# Mutations in a nanobody designed against a TerB family protein

The target was a TerB family tellurite resistance protein from Bacteroidales, or possibly one domain of it: MDALVKSQFLCLYCMVLADGIIDALEMEKLYKIGTEQYGLTQAEITSAVRDAGTSFIFPESLPDKIRLLMNLAEIALADNDIDPTEKALMRKYIIKMGFLESNADGISDFIFSAVQNHLTLEQVLNSISNN

The starting binder was a nanobody (VHH) of 116 residues: EVQLVESGGGLVQAGGSLRLSCAASGSISDALIVGWYRQAPGKQRVVVASINFNGILAYSNSVKGRFTISRDNAKNTVYLQMNSLKPEDTAVYYCWLFYDPSSNYWGQGTQVTVSS

Co-folded model of the target and the binder:
């Protein structure tokens, strides 16, 4: 498994762990994202979850950063409510991806709103490009 | 396929304690998640406690501080110690083992009834 793909997927798993309790719906979404967006098999996903000790590598391009953030928000919204721990973790990932700390809350709010309104990645990227 | 059998449920007065057991027919050491869910009458099944592969324990807010999940991999058994029970804890309690989406298993449940 590519180290970048594994690292991004483990960020999603950390979002599943963010409030501590592990819900079957969150695990279902994690596997769906891994297979559909990252091209992983169930066995690769299971192996990555078991190997939680890897360091994180973040995407370099803006589209890939936004895609990861949208996938993180989708997992956090699996129970229709955003836990404060999940929001704090989202903020940390935004900063680690190289966005300005002063923009982190605004980016977070924008991404959560976009996912709640079912916007596509293209629609989100077009909004950012025109602003 | 793994078979799960819960036991230890029953009728208990408020403030009392129960210890639930979940015996698995196979190894639980490879499960990504072991957990306990409960389903109150007329409600959806909800998670109350879990252990992930790395041993991190987690609890719902409604049971935190009162319930303790544990496991014994040598005996292939998961436990739920329930203390300071309340009438709101009345439910059927289910053991859950998750290996992957195609290999996750539920027990048939054990009734816990807490009288006021």
């Amino acid at each position: 498994m590519d180290a970048l793909v594994k690292s991004q997927f483990l960020c999603l798993y950390c979002m599943v762990l963010a409030d501590g309790i592990i819900d079957a719906l969150e695990m279902e979404k994690l596997y769906k994202i891994g297979t559909e967006q990252y091209g992983l098999t169930q066995a690769e996903i299971t192996s990555a979850v078991r190997d939680a000790g890897t360091s994180f590598i973040f995407p370099e391009s803006l589209p890939d950063k936004i895609r990861l953030l949208m996938n993180l928000a989708e997992i956090a919204l699996a129970d229709n409510d955003i836990d404060p721990t999940e929001k704090a973790l989202m903020r940390k990932y935004i900063i680690k991806m190289g966005f300005l700390e002063s923009n982190a809350d605004g980016i977070s709010d924008f991404i959560f709103s976009a996912v709640q309104n079912h916007l596509t990645l293209e629609q989100v990227l077009n909004s950012i490009s025109n602003n | 396929e793994v078979q799960l059998v819960e036991s230890g449920g029953g009728l208990v007065q408020a403030g009392g304690s129960l210890r639930l057991s979940c015996a698995a027919s196979g190894s639980i050491s490879d499960a990504l998640i072991v957990g306990w869910y409960r389903q109150a009458p007329g409600k959806q099944r909800v998670v109350v406690a879990s252990i992930n592969f790395n041993g991190i324990l987690a609890y719902s807010n409604s049971v935190k501080g009162r319930f303790t999940i544990s496991r014994d991999n040598a005996k292939n058994t998961v436990y739920l110690q329930m203390n300071s029970l309340k009438p709101e804890d009345t439910a059927v309690y289910y053991c859950w083992l998750f290996y992957d989406p195609s290999s996750n298993y539920w027990g048939q449940g054990t009734q816990v009834t807490v009288s006021s």

The site comprised a target loop, Gly20 to Asp23, and neighboring helices. The binder's CDR2 and framework met the loop, CDR1 reached the target's Arg50, and CDR3 lay against the target's Met27, Tyr31 and Gln42.

All structures and binding outcomes described here were computed, not measured. Residues are numbered sequentially along each chain rather than by an antibody scheme. Every mutation was in the binder, and each variant was built on and compared with the template, the best design up to that point.

## Proline in place of Ser50

With proline in place of Ser50 in CDR2, the binder was predicted to grip the target worse. The serine had only grazed the target's Gly20, Ile21 and Ile22, and the variant yielded no reliable pose. Proline lacks an amide hydrogen and constrains the backbone, which may have disturbed this strand.

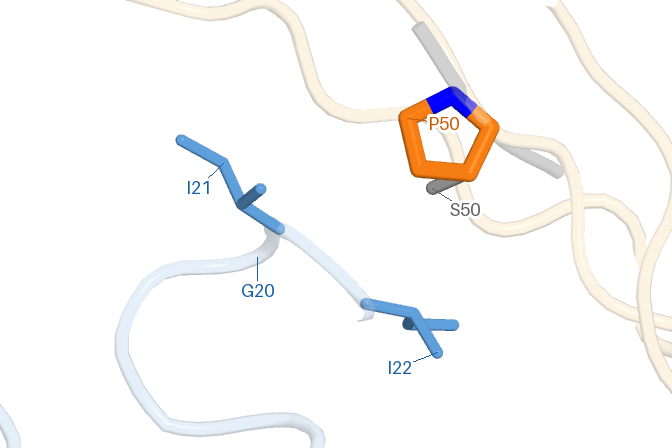
Proline in place of Ser50 near target Gly20, Ile21 and Ile22, with the old side chain gray, the new one orange and target residues blue. Dashes in these pictures mark polar contacts in a single prediction; only those that persist from model to model count as bonds in the text.

## Threonine in place of Ser50 and tyrosine in place of Asp100

The predicted effect of threonine at 50 and tyrosine at 100 was detrimental. Asp100, in CDR3, had rested against the target's Tyr31. One mutation added a methyl group and the other exchanged a charge for a large ring, but no dependable complex emerged to distinguish their effects.

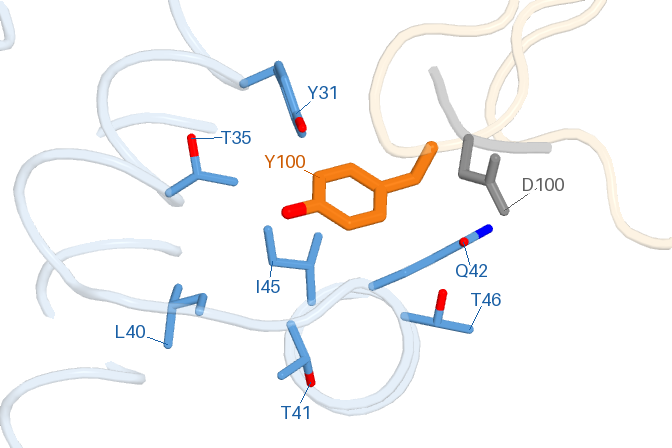
Tyrosine in place of Asp100, with target residues including Tyr31, Gln42 and Thr46.

## Tyrosine in place of Phe98 and phenylalanine in place of Pro101

With tyrosine at 98 and phenylalanine at 101, the binder was expected to bind less tightly. Phe98 had packed against the target's Met27 and Tyr31, and Pro101 against its Tyr31 and Gln42. The variant could not be placed with confidence. Either the added hydroxyl or the loss of proline's rigidity might have unsettled CDR3.

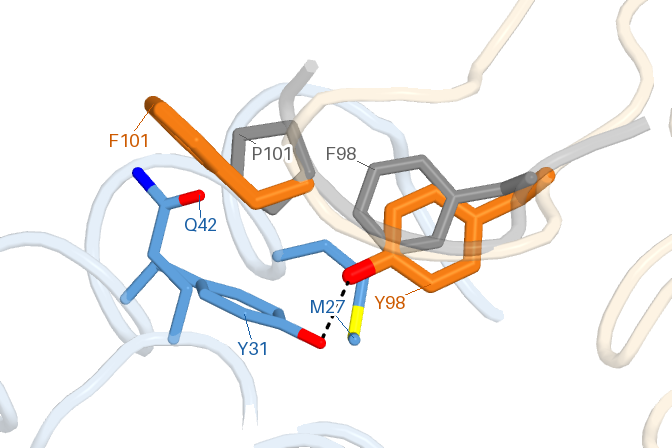
Tyrosine in place of Phe98 and phenylalanine in place of Pro101, with target Met27, Tyr31 and Gln42.

## Isoleucine in place of Ser50

Isoleucine at 50 rendered the modelled binder less sticky toward the target, and its pose was uncertain. Although the serine lay beside the target's Ile21 and Ile22, a hydrophobic replacement did not help. Like threonine, isoleucine branches close to the backbone, a shape that may fit poorly here.

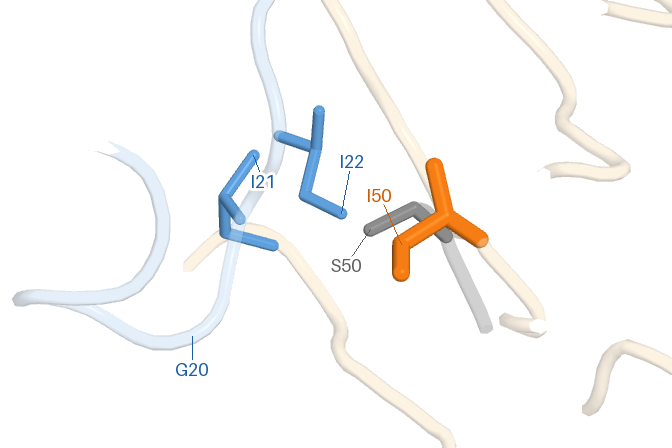
Isoleucine in place of Ser50, with target Gly20, Ile21 and Ile22.

## Glycine in place of Ala58

With glycine at 58 in CDR2, the binder was predicted to grip far better. Alanine had packed against the target's Gly20 and Ile21, which glycine only brushed. Elsewhere, the binder's Ser50 gained a hydrogen bond to the backbone of target Ile22, its Asn52 bonded to target Tyr13, and its Val47 met target Asp23. Removing the methyl group probably let the target loop settle closer. This variant became the template.

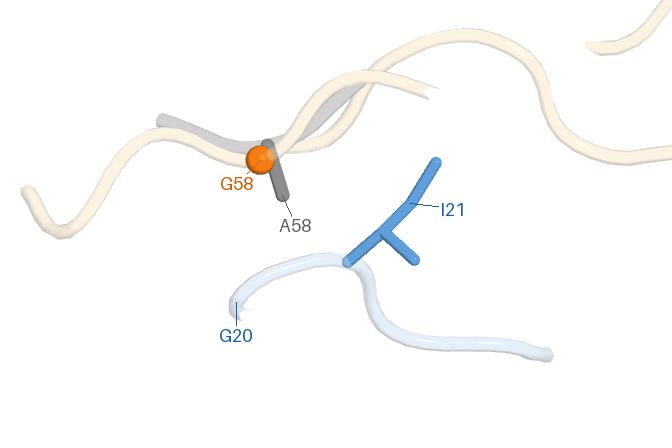
Glycine in place of Ala58, with target Gly20 and Ile21.

## Tyrosine in place of Asn52 and methionine in place of Tyr99

The computed effect of tyrosine at 52 and methionine at 99 was strongly detrimental. Asn52 had bonded to the target's Tyr13 and touched its Leu17. Tyrosine gave up that bond, instead packing against target Leu17, Ile21 and Ile22 and bonding to the loop backbone. The binder's Ser50 lost its own backbone bond, suggesting that the ring displaced a better arrangement. Position 99 remained peripheral, though its contribution was not isolated.

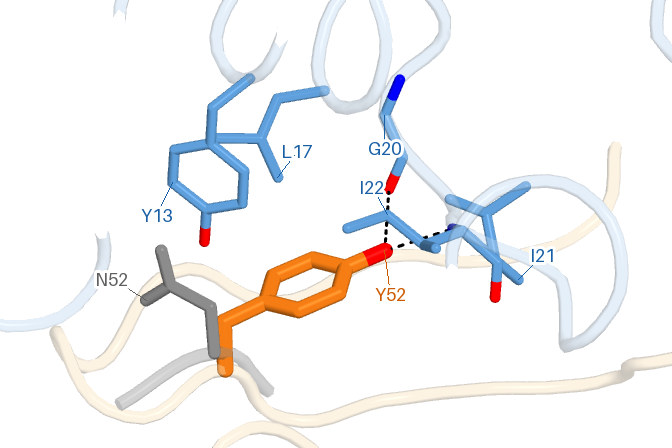
Tyrosine in place of Asn52, with target Tyr13, Leu17, Gly20, Ile21 and Ile22.

## Aspartate in place of Asn52 and histidine in place of Tyr59

With aspartate at 52 and histidine at 59, the binder was expected to bind more tightly. Aspartate, a good acceptor for a tyrosine hydroxyl, kept the bond to the target's Tyr13 but left its Leu17. The binder's Ile56 now covered that leucine, and its Phe53 gained packing on target Tyr13 and Val49. Position 59 made only slight contact with target Ile21, before and after. Both mutations were carried forward, their shares unresolved.

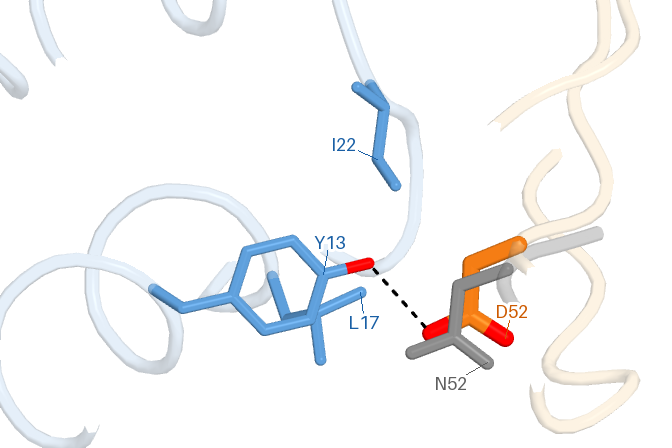
Aspartate in place of Asn52, with target Tyr13, Leu17 and Ile22.

## Serine in place of Phe53 and tryptophan in place of Ser102

Serine at 53 and tryptophan at 102 left the modelled binder much less sticky, with no credible pose. Phe53 had spanned the target's Tyr13, Val49 and Arg50, while Ser102 had hydrogen-bonded to its Gln42. Losing either the broad aromatic contact or the small polar partner could have been responsible.

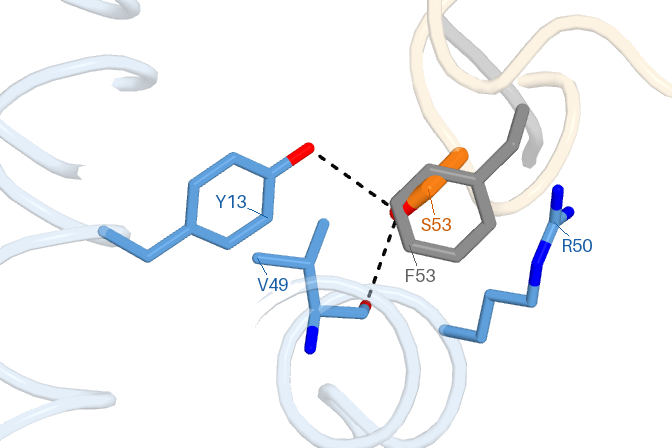
Serine in place of Phe53, with target Tyr13, Val49 and Arg50.

## Threonine in place of Asp52 and lysine in place of Phe98

With threonine at 52 and lysine at 98, the predicted grip was far worse, and no reliable complex was obtained. The pair removed both the carboxylate bonded to the target's Tyr13 and the ring lying on its Met27 and Tyr31.

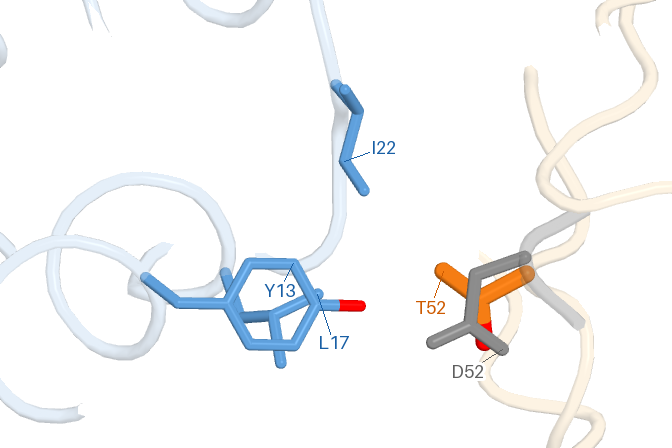
Threonine in place of Asp52, with target Tyr13, Leu17 and Ile22.

## Lysine in place of Phe98

The predicted effect of lysine alone at 98 was strongly detrimental, again leaving the pose undetermined. A flexible, charged chain was presumably a poor substitute for a ring against the target's Met27 and Tyr31. Since lysine sufficed for a large loss, the preceding variant said little about threonine at 52.

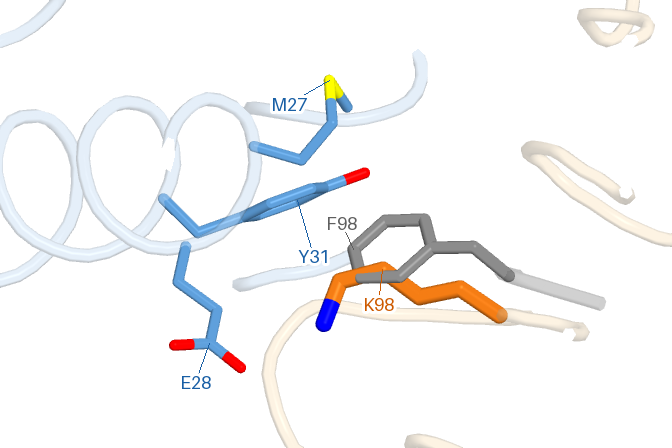
Lysine in place of Phe98, with target Met27, Glu28 and Tyr31.

## Phenylalanine in place of Leu32 and histidine in place of Ser50

With phenylalanine at 32 and histidine at 50, the binder was expected to bind about as tightly, and the template stood. Leu32, in CDR1, had touched the target's Thr46 and Arg50, whereas phenylalanine reached its Tyr13, Met27, Tyr31, Thr46 and Val49. Histidine preserved the bond to the backbone of target Ile22, so position 50 could accommodate a larger residue. However, the binder's Tyr37, Val47 and Ile56 lost contacts, perhaps cancelling the gains.

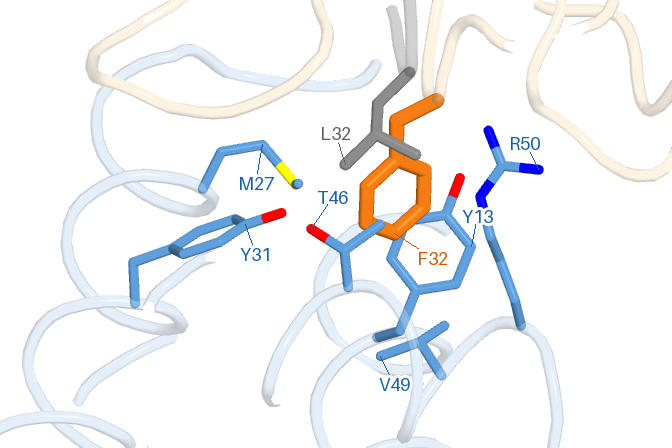
Phenylalanine in place of Leu32, with target residues including Tyr13, Met27, Tyr31 and Val49.

## Isoleucine in place of Ala31 and glycine in place of Ser50

Isoleucine at 31 and glycine at 50 made the binder less sticky in the prediction. Position 31 still scarcely reached the target's Arg50. Glycine lost the serine's hydrogen bond and packing at target Ile22, and the binder's Val47, Ile56 and Trp96 also lost contacts. The missing hydroxyl was the likelier cause, although it was not tested alone.

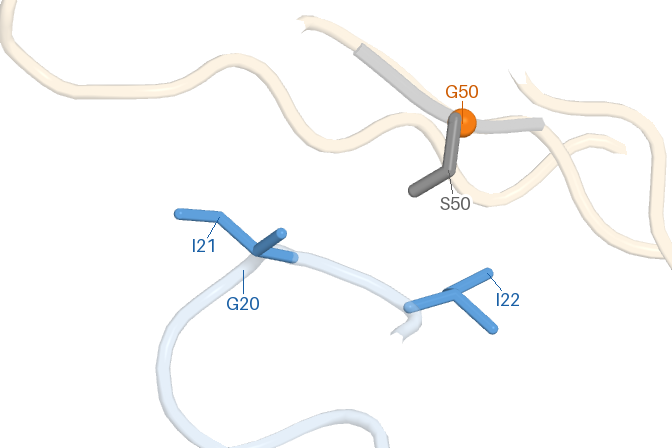
Glycine in place of Ser50, with target Gly20, Ile21 and Ile22.

## Proline in place of Ala31 and glutamine in place of Asn104

With proline at 31 and glutamine at 104, the binder was predicted to grip better. Glutamine, longer by a methylene, hydrogen-bonded to the target's Glu28, which asparagine had hardly reached. Proline remained marginal to the interface but may have steadied CDR1, where the binder's Asp30 gained a salt bridge to target Arg50. The binder's Pro101 also met target Glu28, while its Trp96 and Trp106 lost some packing. Both mutations entered the template.

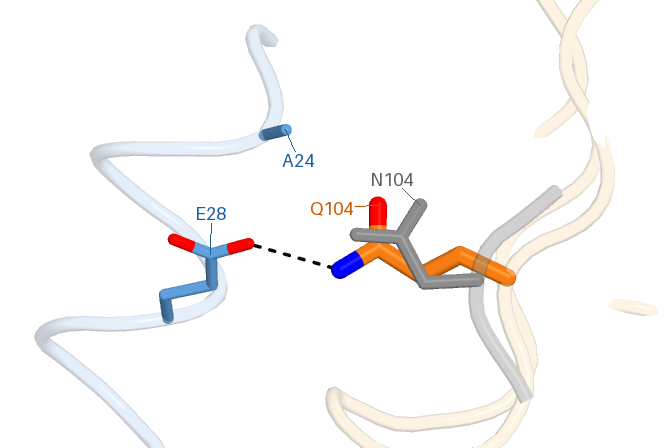
Glutamine in place of Asn104, with target Ala24 and Glu28.

## Threonine in place of Leu32 and isoleucine in place of Leu57

The computed effect of threonine at 32 and isoleucine at 57 was favorable, and both were retained. Leucine at 32 had simply packed against the target's Arg50, whereas threonine hydrogen-bonded to it. Position 57 stayed at the fringe, near target Gly20. The new bond was a plausible explanation, though the pairing left this unproven.

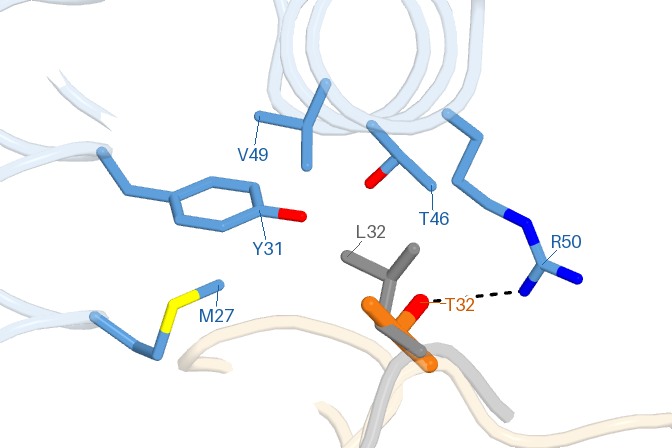
Threonine in place of Leu32, with target residues including Thr46, Val49 and Arg50.

## Tyrosine in place of Asp100 and isoleucine in place of Gln104

With tyrosine at 100 and isoleucine at 104, the binder was expected to bind much less tightly. Tyrosine kept the aspartate's contact with the target's Gln42 but lost its Tyr31. Isoleucine packed against target Ala24 and Glu28 but could not hydrogen-bond to the carboxylate. The binder's distant Thr32 also lost its bond to target Arg50, suggesting a wider shift in the pose.

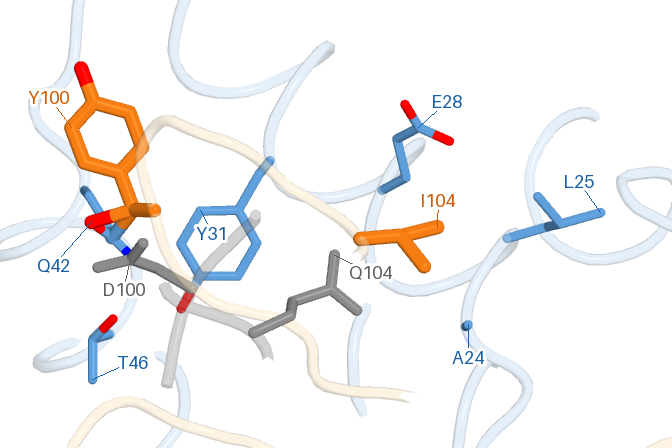
Tyrosine in place of Asp100 and isoleucine in place of Gln104, with target residues including Ala24, Glu28, Tyr31 and Gln42.

## Valine in place of Ile33 and arginine in place of Asp52

Valine at 33 and arginine at 52 rendered the modelled binder far less sticky. Valine still packed against the target's Ile22, and arginine kept a bond to its Tyr13 while reaching its Leu17 and Ile22. Yet the binder's Phe53 lost target Tyr13 and Val49, and its Asp30 lost the salt bridge. The long cationic chain may have crowded its neighbors, although valine could not be excluded as a cause.

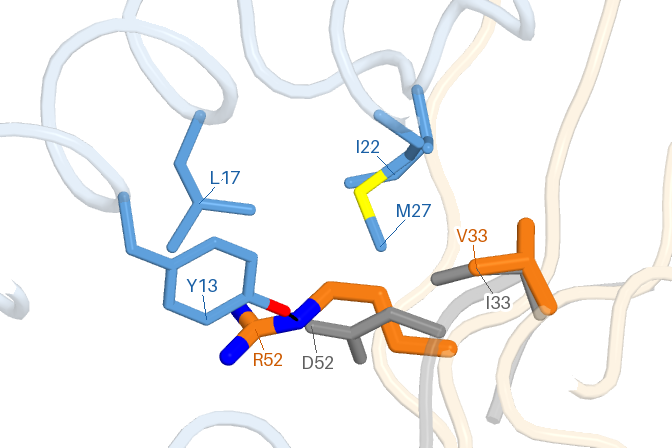
Valine in place of Ile33 and arginine in place of Asp52, with target Tyr13, Leu17, Ile22 and Met27.

## Glutamate in place of Pro31 and serine in place of Phe53

With glutamate at 31 and serine at 53, the predicted grip was far worse. Glutamate packed against the target's Arg50 without forming a salt bridge. Serine also touched that arginine but lost the phenylalanine's hold on target Tyr13 and Val49. The binder's Asn54 gained a bond to the backbone of target Val49, while its Thr32 lost the bond to target Arg50. Both variants with serine at 53 fared poorly, implicating the ring without isolating it.

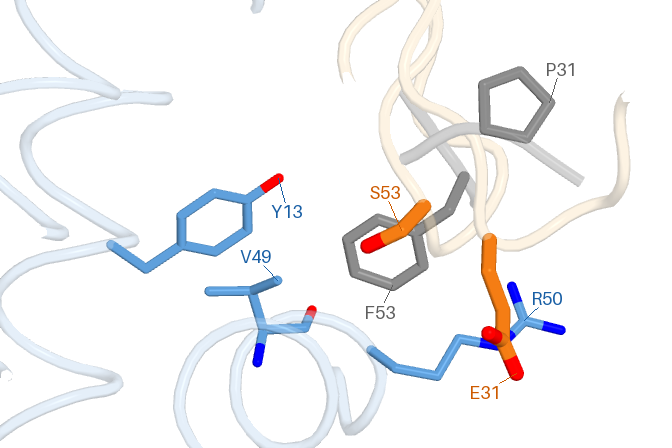
Glutamate in place of Pro31 and serine in place of Phe53, with target Tyr13, Val49 and Arg50.

## The final design and the preferences of the target

The best design carried Pro31, Thr32, Asp52, Ile57, Gly58, His59 and Gln104. It had a confidently modelled interface and was predicted to bind far better than the starting nanobody.

Its sequence was: EVQLVESGGGLVQAGGSLRLSCAASGSISDPTIVGWYRQAPGKQRVVVASIDFNGIIGHSNSVKGRFTISRDNAKNTVYLQMNSLKPEDTAVYYCWLFYDPSSQYWGQGTQVTVSS

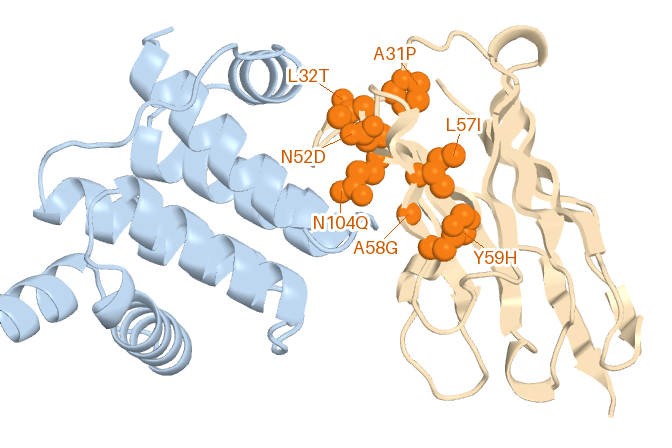
The final complex, with the target pale blue, the binder pale orange and side chains that differ from the start as orange spheres.

The predictions favored a close approach to the target loop, with glycine at binder position 58, serine at 50 bonding to the loop backbone, and Ile33, Tyr37 and Val47 in support. They favored phenylalanine at 53 against the target's Tyr13 and Val49, and at 98 against its Met27 and Tyr31. Polar target residues were best met by partners of suitable reach: the binder's Asp52 for Tyr13, Asp30 and Thr32 for Arg50, Ser102 for Gln42, and Gln104 for Glu28.

The clearest mutations to avoid were proline or isoleucine at 50 and lysine at 98. Evidence from paired mutations also argued against bulky residues at 52, serine at 53 and tyrosine at 100. Throughout, the predictions favored side chains that preserved their neighbors' interactions over those that merely touched more of the target.